Designing a minibinder against a Bet v I/Major latex protein domain

The target, a Bet v I/Major latex protein domain-containing protein from Paniceae: MVAGNITEEVTTAVSAELLWKATFAGDESALRKVLAGLIDAVEVKGDGGPGSLFTLKFNPAVGAATVLKSRLAARDSAARVISWDEVVVEGGEVAAEQFKSQVVQVKVEPAGAGGCVAKLTVEYERLDGTPLSPVDQAKLMKGYVGFIKKAEENLVARPGEFA

The starting design, an 84-residue minibinder: SLMEKLEEIERILEEELKNAIEIFEEAVDLAFKAVKAGSAKGEEIAREADELSRLYIKIINDLRGAIYEVRKAKALVREMERQQ

A model of the two together, with the target as the first chain:
């Protein structure tokens, strides 16, 4: 019984192949570069595949989030689908203490003009068993959308660094 | 007092949550180290460690639930104390 499920589509100017390769394919060096400016550090426990724990330490100048520890649940590079559990969430615009669980999925699909769409889904359960308000839903998704838009920004600015 | 007892339970649960997160992280590390050992026994250990890590996600979530219930109880005690 899931208290909420939010889906949002993020259109980017970069190809599905490039966004996937740089951000979601498991290349830690690429991930660190593509999130530069948003994330100060990426630490991986494991081989980077399913079961691995990713620790992201956020740039304190950019927002309220500080630390995210996420367990990769699945990666399907052929379908360009990735999913993970948020094990530890510190900071952010939506108080992390209200959540029992959060599971995130991203699917990357080609779009016209050489761009792509990232279909972002967050399934959550709140400790009080109720869905988030529309305002808090928007705040939660803004953080994940920001992740994808930062990746796009860096890929557009420095395309040769991610080849 | 009721509040003092609830605060003690909350502190204990918060320490348990911290420990559960540490165990989860160690289980992840064990799973991957066991794969690197490259033997049939290493593979068995890795499967058990991965199962342990998935179990600990559930334990972490339930500890959050327990802490939430303690905080609800604290709110009720505060209400009692205002009403005398």
């Amino acid at each position: 019984m899931v208290a909420g499920n939010i889906t949002e589509e993020v259109t980017t100017a970069v190809s599905a192949e490039l966004l996937w390769k740089a951000t979601f394919a498991g290349d830690e060096s690429a991930l660190r570069k593509v999130l530069a400016g948003l994330i100060d550090a990426v630490e991986v426990k494991g081989d980077g595949g399913p079961g691995s724990l990713f620790t992201l330490k956020f740039n304190p100048a950019v927002g309220a989030a500080t630390v995210l520890k996420s367990r990769l649940a699945a990666r399907d590079s052929a379908a360009r689908v990735i999913s993970w559990d948020e094990v530890v969430v510190e900071g952010g615009e939506v108080a992390a203490e209200q959540f029992k669980s959060q599971v995130v999925q991203v699917k990357v699909e080609p779009a016209g003009a050489g761009g792509c769409v990232a279909k972002l889904t967050v399934e959550y359960e709140r400790l009080d068993g109720t869905p988030l308000s529309p305002v808090d839903q928007a705040k939660l998704m803004k953080g994940y959308v920001g992740f994808i838009k930062k990746a796009e920004e860096n890929l557009v600015a420095r395309p040769g660094e991610f080849a | 007092s009721l509040m003092e007892k609830l605060e003690e339970i909350e502190r204990i649960l918060e320490e348990e949550l911290k420990n559960a997160i540490e165990i989860f992280e160690e289980a992840v590390d064990l799973a991957f180290k066991a794969v690197k050992a490259g033997s049939a026994k290493g593979e068995e250990i890795a499967r058990e460690a991965d199962e342990l890590s998935r179990l600990y996600i559930k334990i972490i979530n339930d500890l959050r639930g327990a802490i939430y219930e303690v905080r609800k109880a604290k709110a009720l005690v505060r209400e009692m104390e205002r009403q005398q």

The site spans target strands carrying Lys45, Gly51 to Leu53, Lys69, Arg71, Asp85, Val87, Val88 and Lys100, and loops carrying Gly46, Asp47, Leu127 and Asp128. The binder meets it with two helices. The structures and outcomes here are all computed, with no measured affinity behind them. Each mutant is built on the best design so far, the working design, and compared with it. All substitutions are in the binder.

1. Gain, loss or no change in predicted binding from Gly65Val? Result: Gain. On helix 2, glycine only grazes target Leu127, whereas valine rests against both Leu127 and Lys100. The added nonpolar contact seems to outweigh the loss of a salt bridge between binder Asp62 and target Lys100. This mutant becomes the working design.

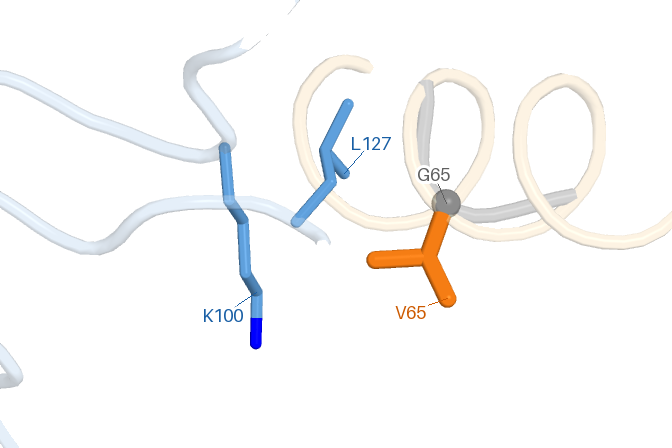
Gly65Val beside target Lys100 and Leu127, with the old side chain gray, the new one orange and target residues blue. These views use one predicted model apiece and draw its polar contacts as dashes; some don't hold up in repeat predictions, and the text doesn't count them.

2. Would you expect Phe32Trp to destabilise the modelled complex? Result: Yes, it is likely destabilised. Phenylalanine on helix 1 lies across target Gly46, Asp47, Gly51 and Ser52, while tryptophan keeps only Gly46 and Asp47. Glycines leave backbone exposed for a flat ring to cover, and the larger ring probably fits that surface less well. Phe32 stays.

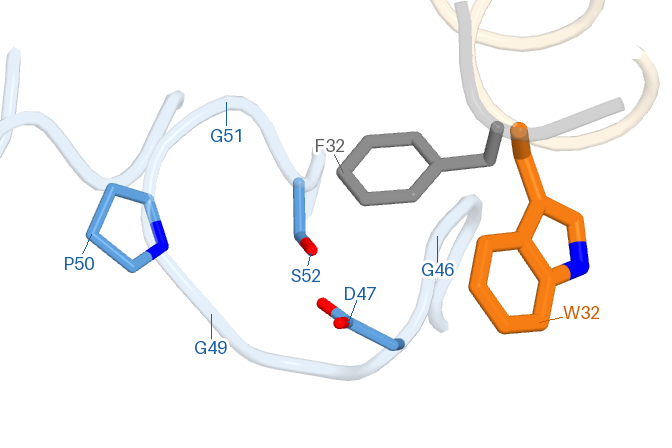
Phe32Trp with target Gly46, Asp47, Gly51 and Ser52.

3. Does Val35Lys help or hurt predicted binding? Result: Helps. Valine on helix 1 has no lasting contact with the target. Lysine, longer and positively charged, reaches target Asp47 and forms a salt bridge, the likely source of the gain. Lys35 joins Val65 in the working design.

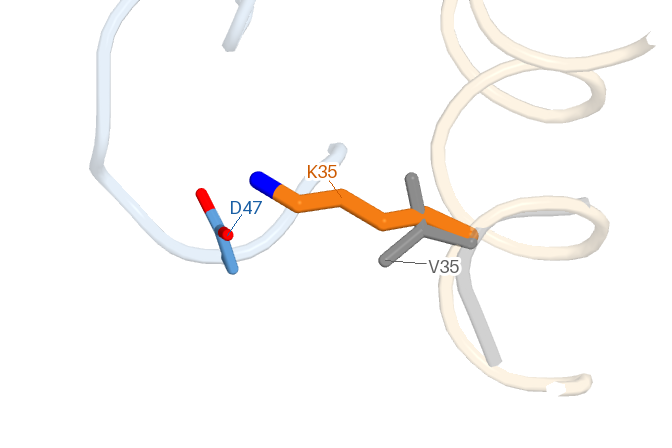
Val35Lys with target Asp47.

4. Do Arg54Trp and Tyr68Val together reduce the binder's predicted affinity? Result: Yes, sharply. On helix 2, Trp54 keeps arginine's contact with target Arg71 without the like charge, while Val68 touches target Leu127 but loses tyrosine's contact with Asp128. Binder Glu25 gains contact with target Lys69, but the Lys35 bridge disappears, as do contacts from binder Asp29 to Lys45 and Ile57 to Arg71. The blame cannot be divided, and neither substitution is kept.

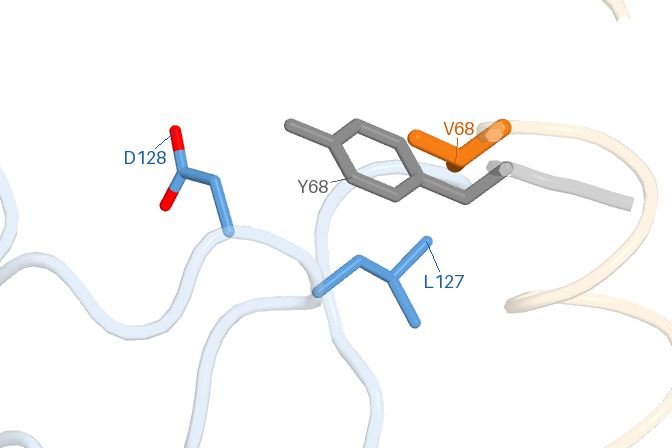
Tyr68Val with target Leu127 and Asp128.

5. Would you expect Tyr68Ser to loosen the binder's modelled hold? Result: Yes, it loosens. Like valine, serine retains target Leu127 but not Asp128, and binder Ile57 also loses a contact with target Asp85. Tyrosine's long aromatic side chain appears to span this loop in a way that short ones cannot, and it remains in place.

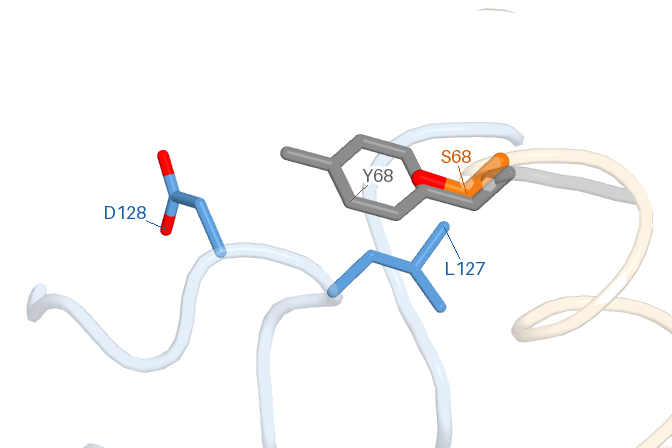
Tyr68Ser with target Leu127 and Asp128.

6. Gain, loss or no change in predicted binding from Ala73Leu? Result: No appreciable change. Neither residue at this helix 2 position stays in touch with the target, so the extra hydrophobic bulk presumably has nothing to engage. The working design keeps alanine.

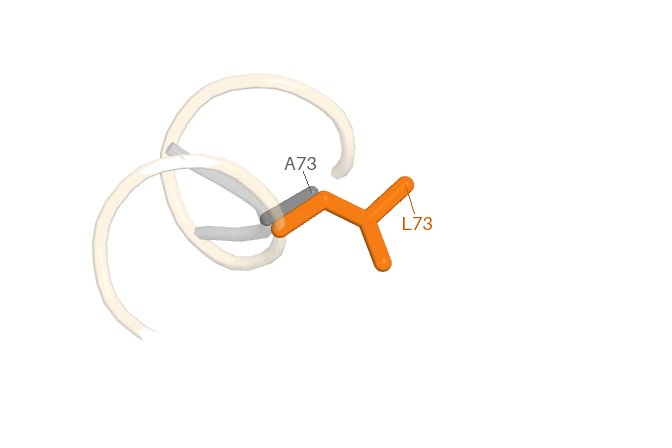
Ala73Leu, with no target residue near enough to be drawn.

7. Would you expect Phe24Tyr with Glu25Asp to destabilise the modelled complex? Result: Yes, it is likely much less stable. On helix 1, Tyr24 keeps target Leu53 and Val87 but loses Arg71. The shorter Asp25 retains the bridge to target Lys69 and adds one to Lys45, yet sits near the like charge of target Glu43. Binder Glu26 also pairs with Lys45, while the bridges from binder Lys35 to Asp47 and Asp50 to Arg71 break. New salt bridges evidently need not mean a better design. The pair is dropped, with neither change tested alone.

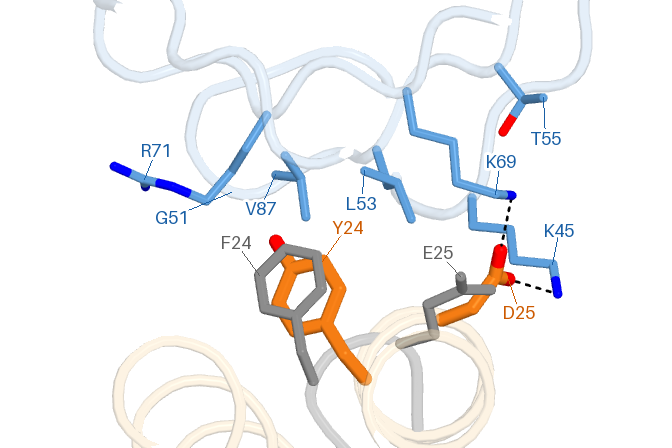
Phe24Tyr and Glu25Asp with target Lys45, Leu53, Lys69, Arg71 and Val87.

8. Does Val28Tyr help or hurt predicted binding? Result: Hurts badly. Valine on helix 1 sits against target Lys45. The tyrosine mutant cannot be placed reliably on the target, so its contacts are unknown. A plausible reading is that the ring is too large for the space. Val28 stays.

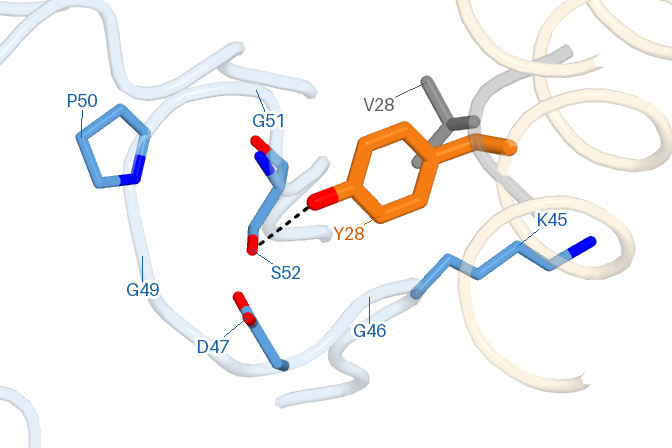
Val28Tyr with target Lys45, Gly46, Gly51 and Ser52.

9. Does Phe24Trp reduce the binder's predicted affinity? Result: No, it leaves it about as is. Tryptophan keeps target Leu53 and Val87 and trades Arg71 for Lys69. Contacts from binder Asp29 to Lys45 and Ile57 to Asp85 lapse, along with the bridge from binder Asp50 to Arg71. Keeping a ring on the hydrophobic patch may be what matters, and the new contact may offset the losses. Phenylalanine is retained.

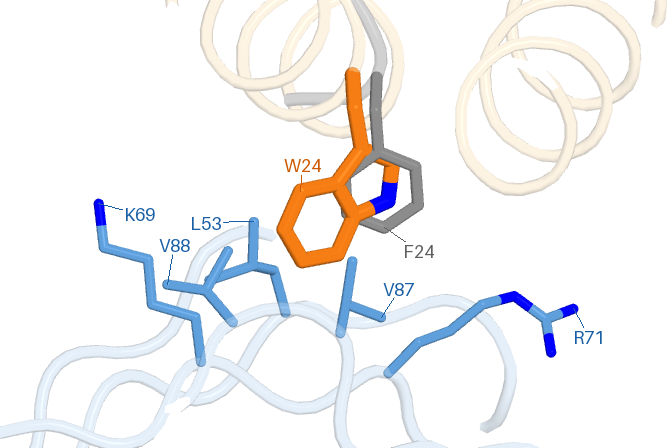
Phe24Trp with target Leu53, Lys69, Arg71 and Val87.

10. Would you expect Val28Trp with Asp50Gln to loosen the binder's modelled hold? Result: Yes, it loosens greatly. No trustworthy bound arrangement emerges. Tryptophan adds bulk where valine met target Lys45, and glutamine removes the helix 2 charge that paired with target Arg71. Crowding at position 28 would agree with the tyrosine mutant, but either substitution could contribute. Both are discarded.

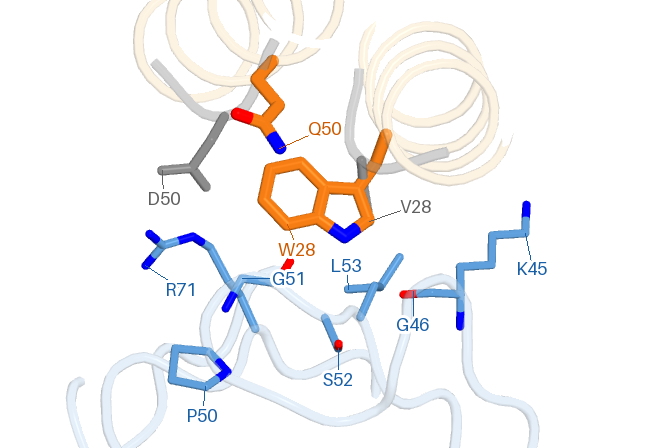
Val28Trp and Asp50Gln with target Lys45, Gly51, Leu53 and Arg71.

11. Gain, loss or no change in predicted binding from Asp50Glu? Result: Loss. Aspartate forms a salt bridge with target Arg71, but glutamate, with the same charge and an extra methylene, finds no stable partner. Binder Arg54 also loses contact with Arg71, and Ile57 with target Asp85. Since Phe24Trp gives up the same bridge at no clear cost, the wider disturbance may matter too. Asp50 stays.

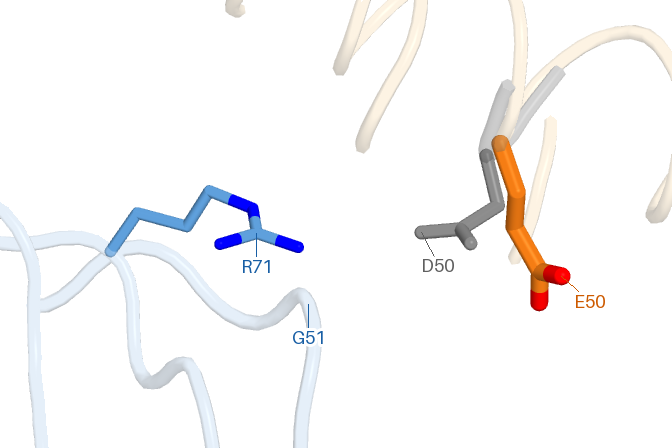
Asp50Glu with target Gly51 and Arg71.

12. Would you expect Asn61Asp to destabilise the modelled complex? Result: Yes, it is likely destabilised. Both residues on helix 2 lie against target Lys100, and the new negative charge forms no salt bridge with it. The contacts do not explain the loss, though partly burying an unpaired charge could be costly. Asparagine is kept.

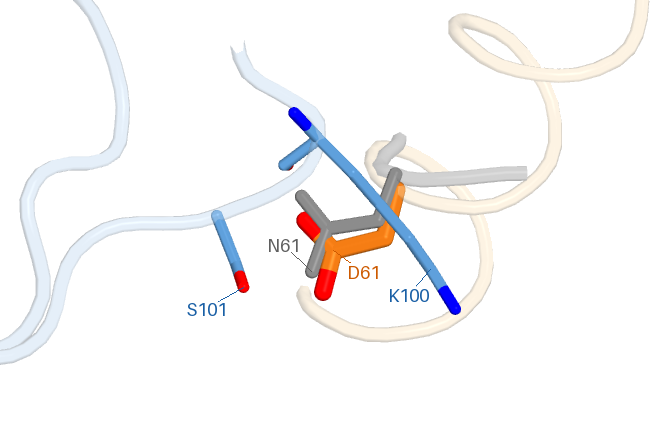
Asn61Asp with target Lys100 and Ser101.

13. Does Asp29Glu help or hurt predicted binding? Result: Neither. Aspartate on helix 1 rests against target Lys45, and the longer glutamate only brushes it. Neither forms a salt bridge there, which suggests that this contact contributes little. The working design is unchanged.

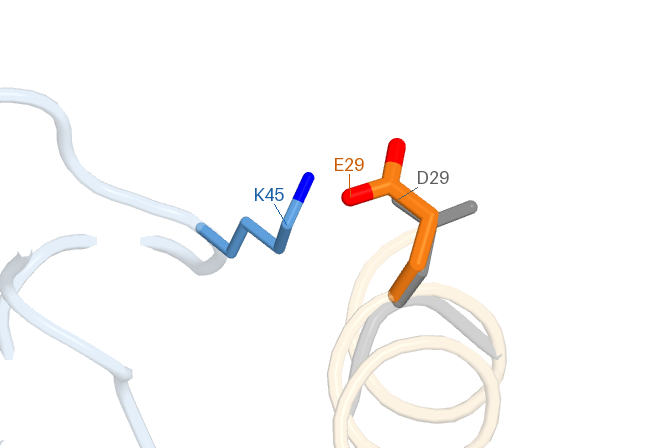
Asp29Glu with target Lys45.

14. Do Leu17Lys and Asp29Ser together reduce the binder's predicted affinity? Result: No, they raise it. Position 17 on helix 1 stays clear of the target with either residue. Serine keeps the contact with target Lys45 without an acidic group, and binder Arg64 gains contact with target Lys100. These small shifts do not clearly explain the gain, and neither substitution can take sole credit. Both enter the working design.

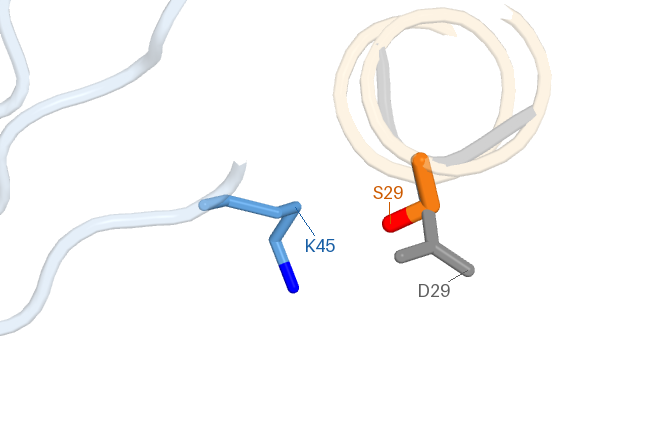
Asp29Ser with target Lys45.

15. Would you expect Val28Ser to loosen the binder's modelled hold? Result: Yes, it loosens a great deal. Serine loses valine's contact with target Lys45 and only skims Gly51, and binder Glu25 stops resting against Lys45 too. With both larger rings and a small polar group faring poorly, position 28 seems to need a compact, nonpolar side chain. Valine remains.

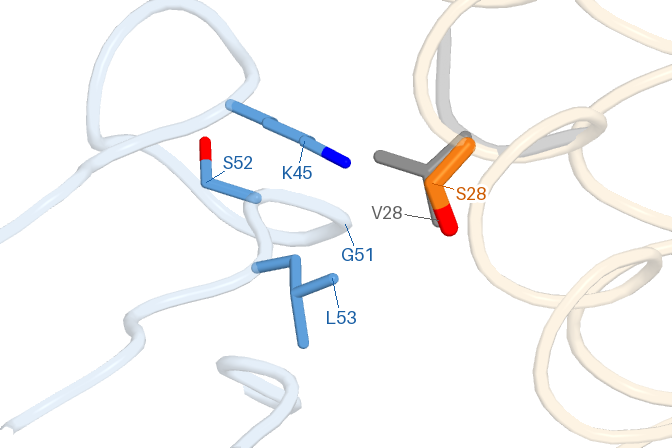
Val28Ser with target Lys45, Gly51, Ser52 and Leu53.

16. Gain, loss or no change in predicted binding from Phe24Tyr with Arg54Glu? Result: A large loss. Tyr24 again keeps target Leu53 and Val87 but loses Arg71. Glu54 might be expected to attract Arg71, yet it hardly reaches it. Binder Asp50 and Ile57 lose their contacts with Arg71, and binder Arg64 its contact with Lys100. The weakened cluster around Arg71 may be responsible, but the substitutions cannot be judged separately. Neither is adopted.

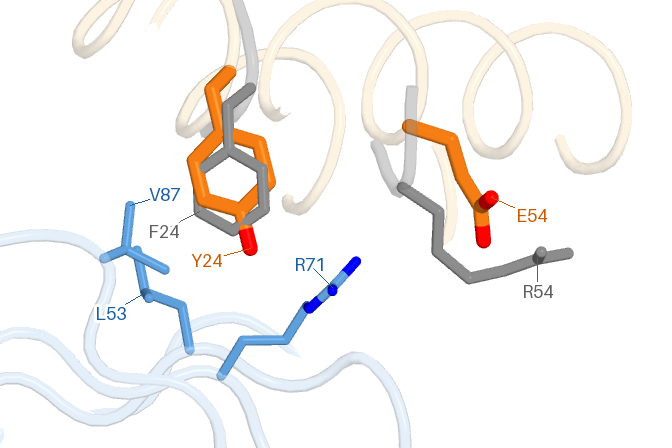
Phe24Tyr and Arg54Glu with target Leu53, Arg71 and Val87.

17. Would you expect Ser53Tyr to destabilise the modelled complex? Result: Yes, it is likely destabilised severely. Serine on helix 2 makes only glancing contact with target Arg71. With tyrosine, the binder's position on the target becomes uncertain. A light contact need not mean spare room, and the ring probably crowds this spot. Ser53 stays.

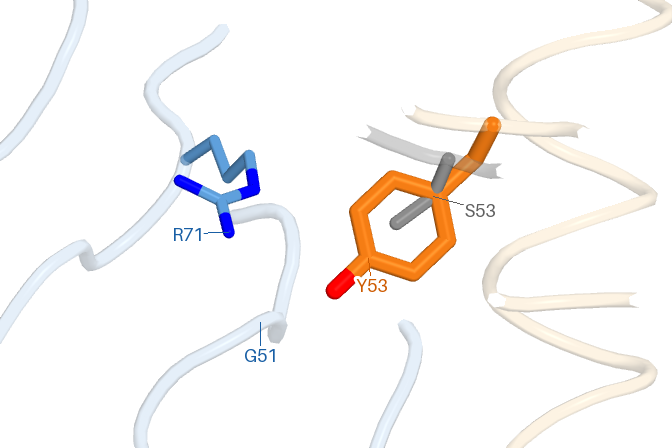
Ser53Tyr with target Gly51 and Arg71.

18. Does Glu25Arg help or hurt predicted binding? Result: Hurts greatly. Glutamate lies against target Lys45 and Leu53 and forms a salt bridge with Lys69. Arginine loses these contacts and brings a positive charge close to both lysines, likely turning attraction into repulsion. Glu25 is retained.

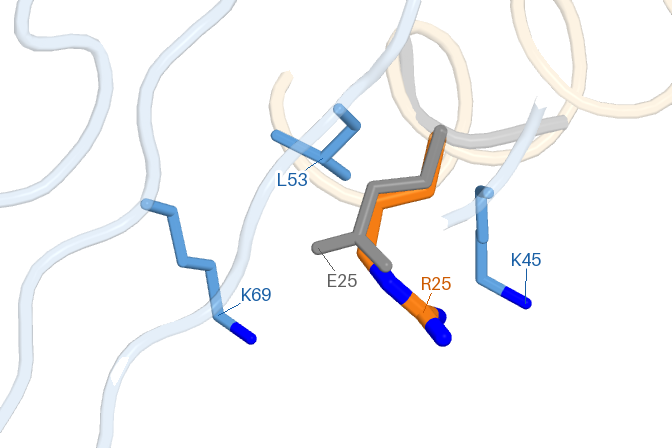
Glu25Arg with target Lys45, Leu53 and Lys69.

The best design overall is mutant 14, which carries Leu17Lys, Asp29Ser, Val35Lys and Gly65Val. It is predicted to bind far better than the starting design, with a confidently modelled interface.

Its sequence: SLMEKLEEIERILEEEKKNAIEIFEEAVSLAFKAKKAGSAKGEEIAREADELSRLYIKIINDLRVAIYEVRKAKALVREMERQQ

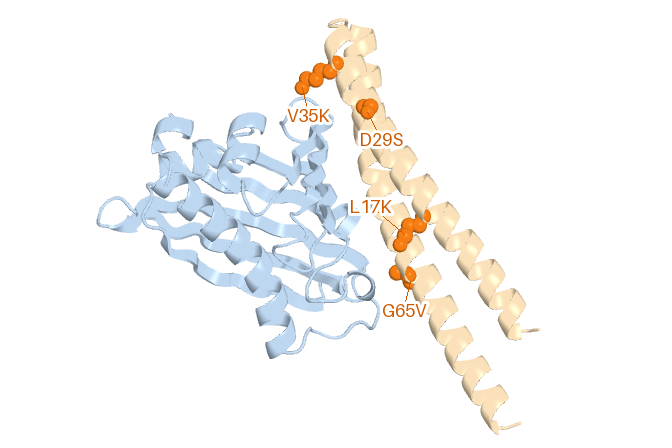
The final complex, with the target pale blue, the binder pale orange and side chains that differ from the start as orange spheres.

On binder helix 1, the predictions favor an aromatic ring at 24, phenylalanine or tryptophan, over target Leu53 and Val87. They favor glutamate at 25 near target Lys45 and Lys69, a compact valine at 28 against Lys45, and phenylalanine at 32 across the glycine-rich turn. Lysine at 35 is favored too, although its bridge to target Asp47 is not a steady feature of the final model. Lys17 and Ser29 are supported only as a pair.

On helix 2, they favor aspartate at 50 and a small serine at 53 beside target Arg71, neutral asparagine at 61 against Lys100, valine at 65 against Lys100 and Leu127, and tyrosine at 68 spanning Leu127 and Asp128. Binder Arg54 also lies against Arg71 and was replaced only in pairs. Binder Ile21, Ile57 and Arg64 complete the interface around target Val87 and Val88, with Arg64 hydrogen bonding to the Val87 backbone, but none was varied.

The predictions argue against bulky rings at 28 or 53, serine at 28, a larger ring at 32, a short side chain at 68, a longer acid at 50, aspartate at 61 and a positive charge at 25. On this largely basic site, they reward close fit more consistently than added opposite charge.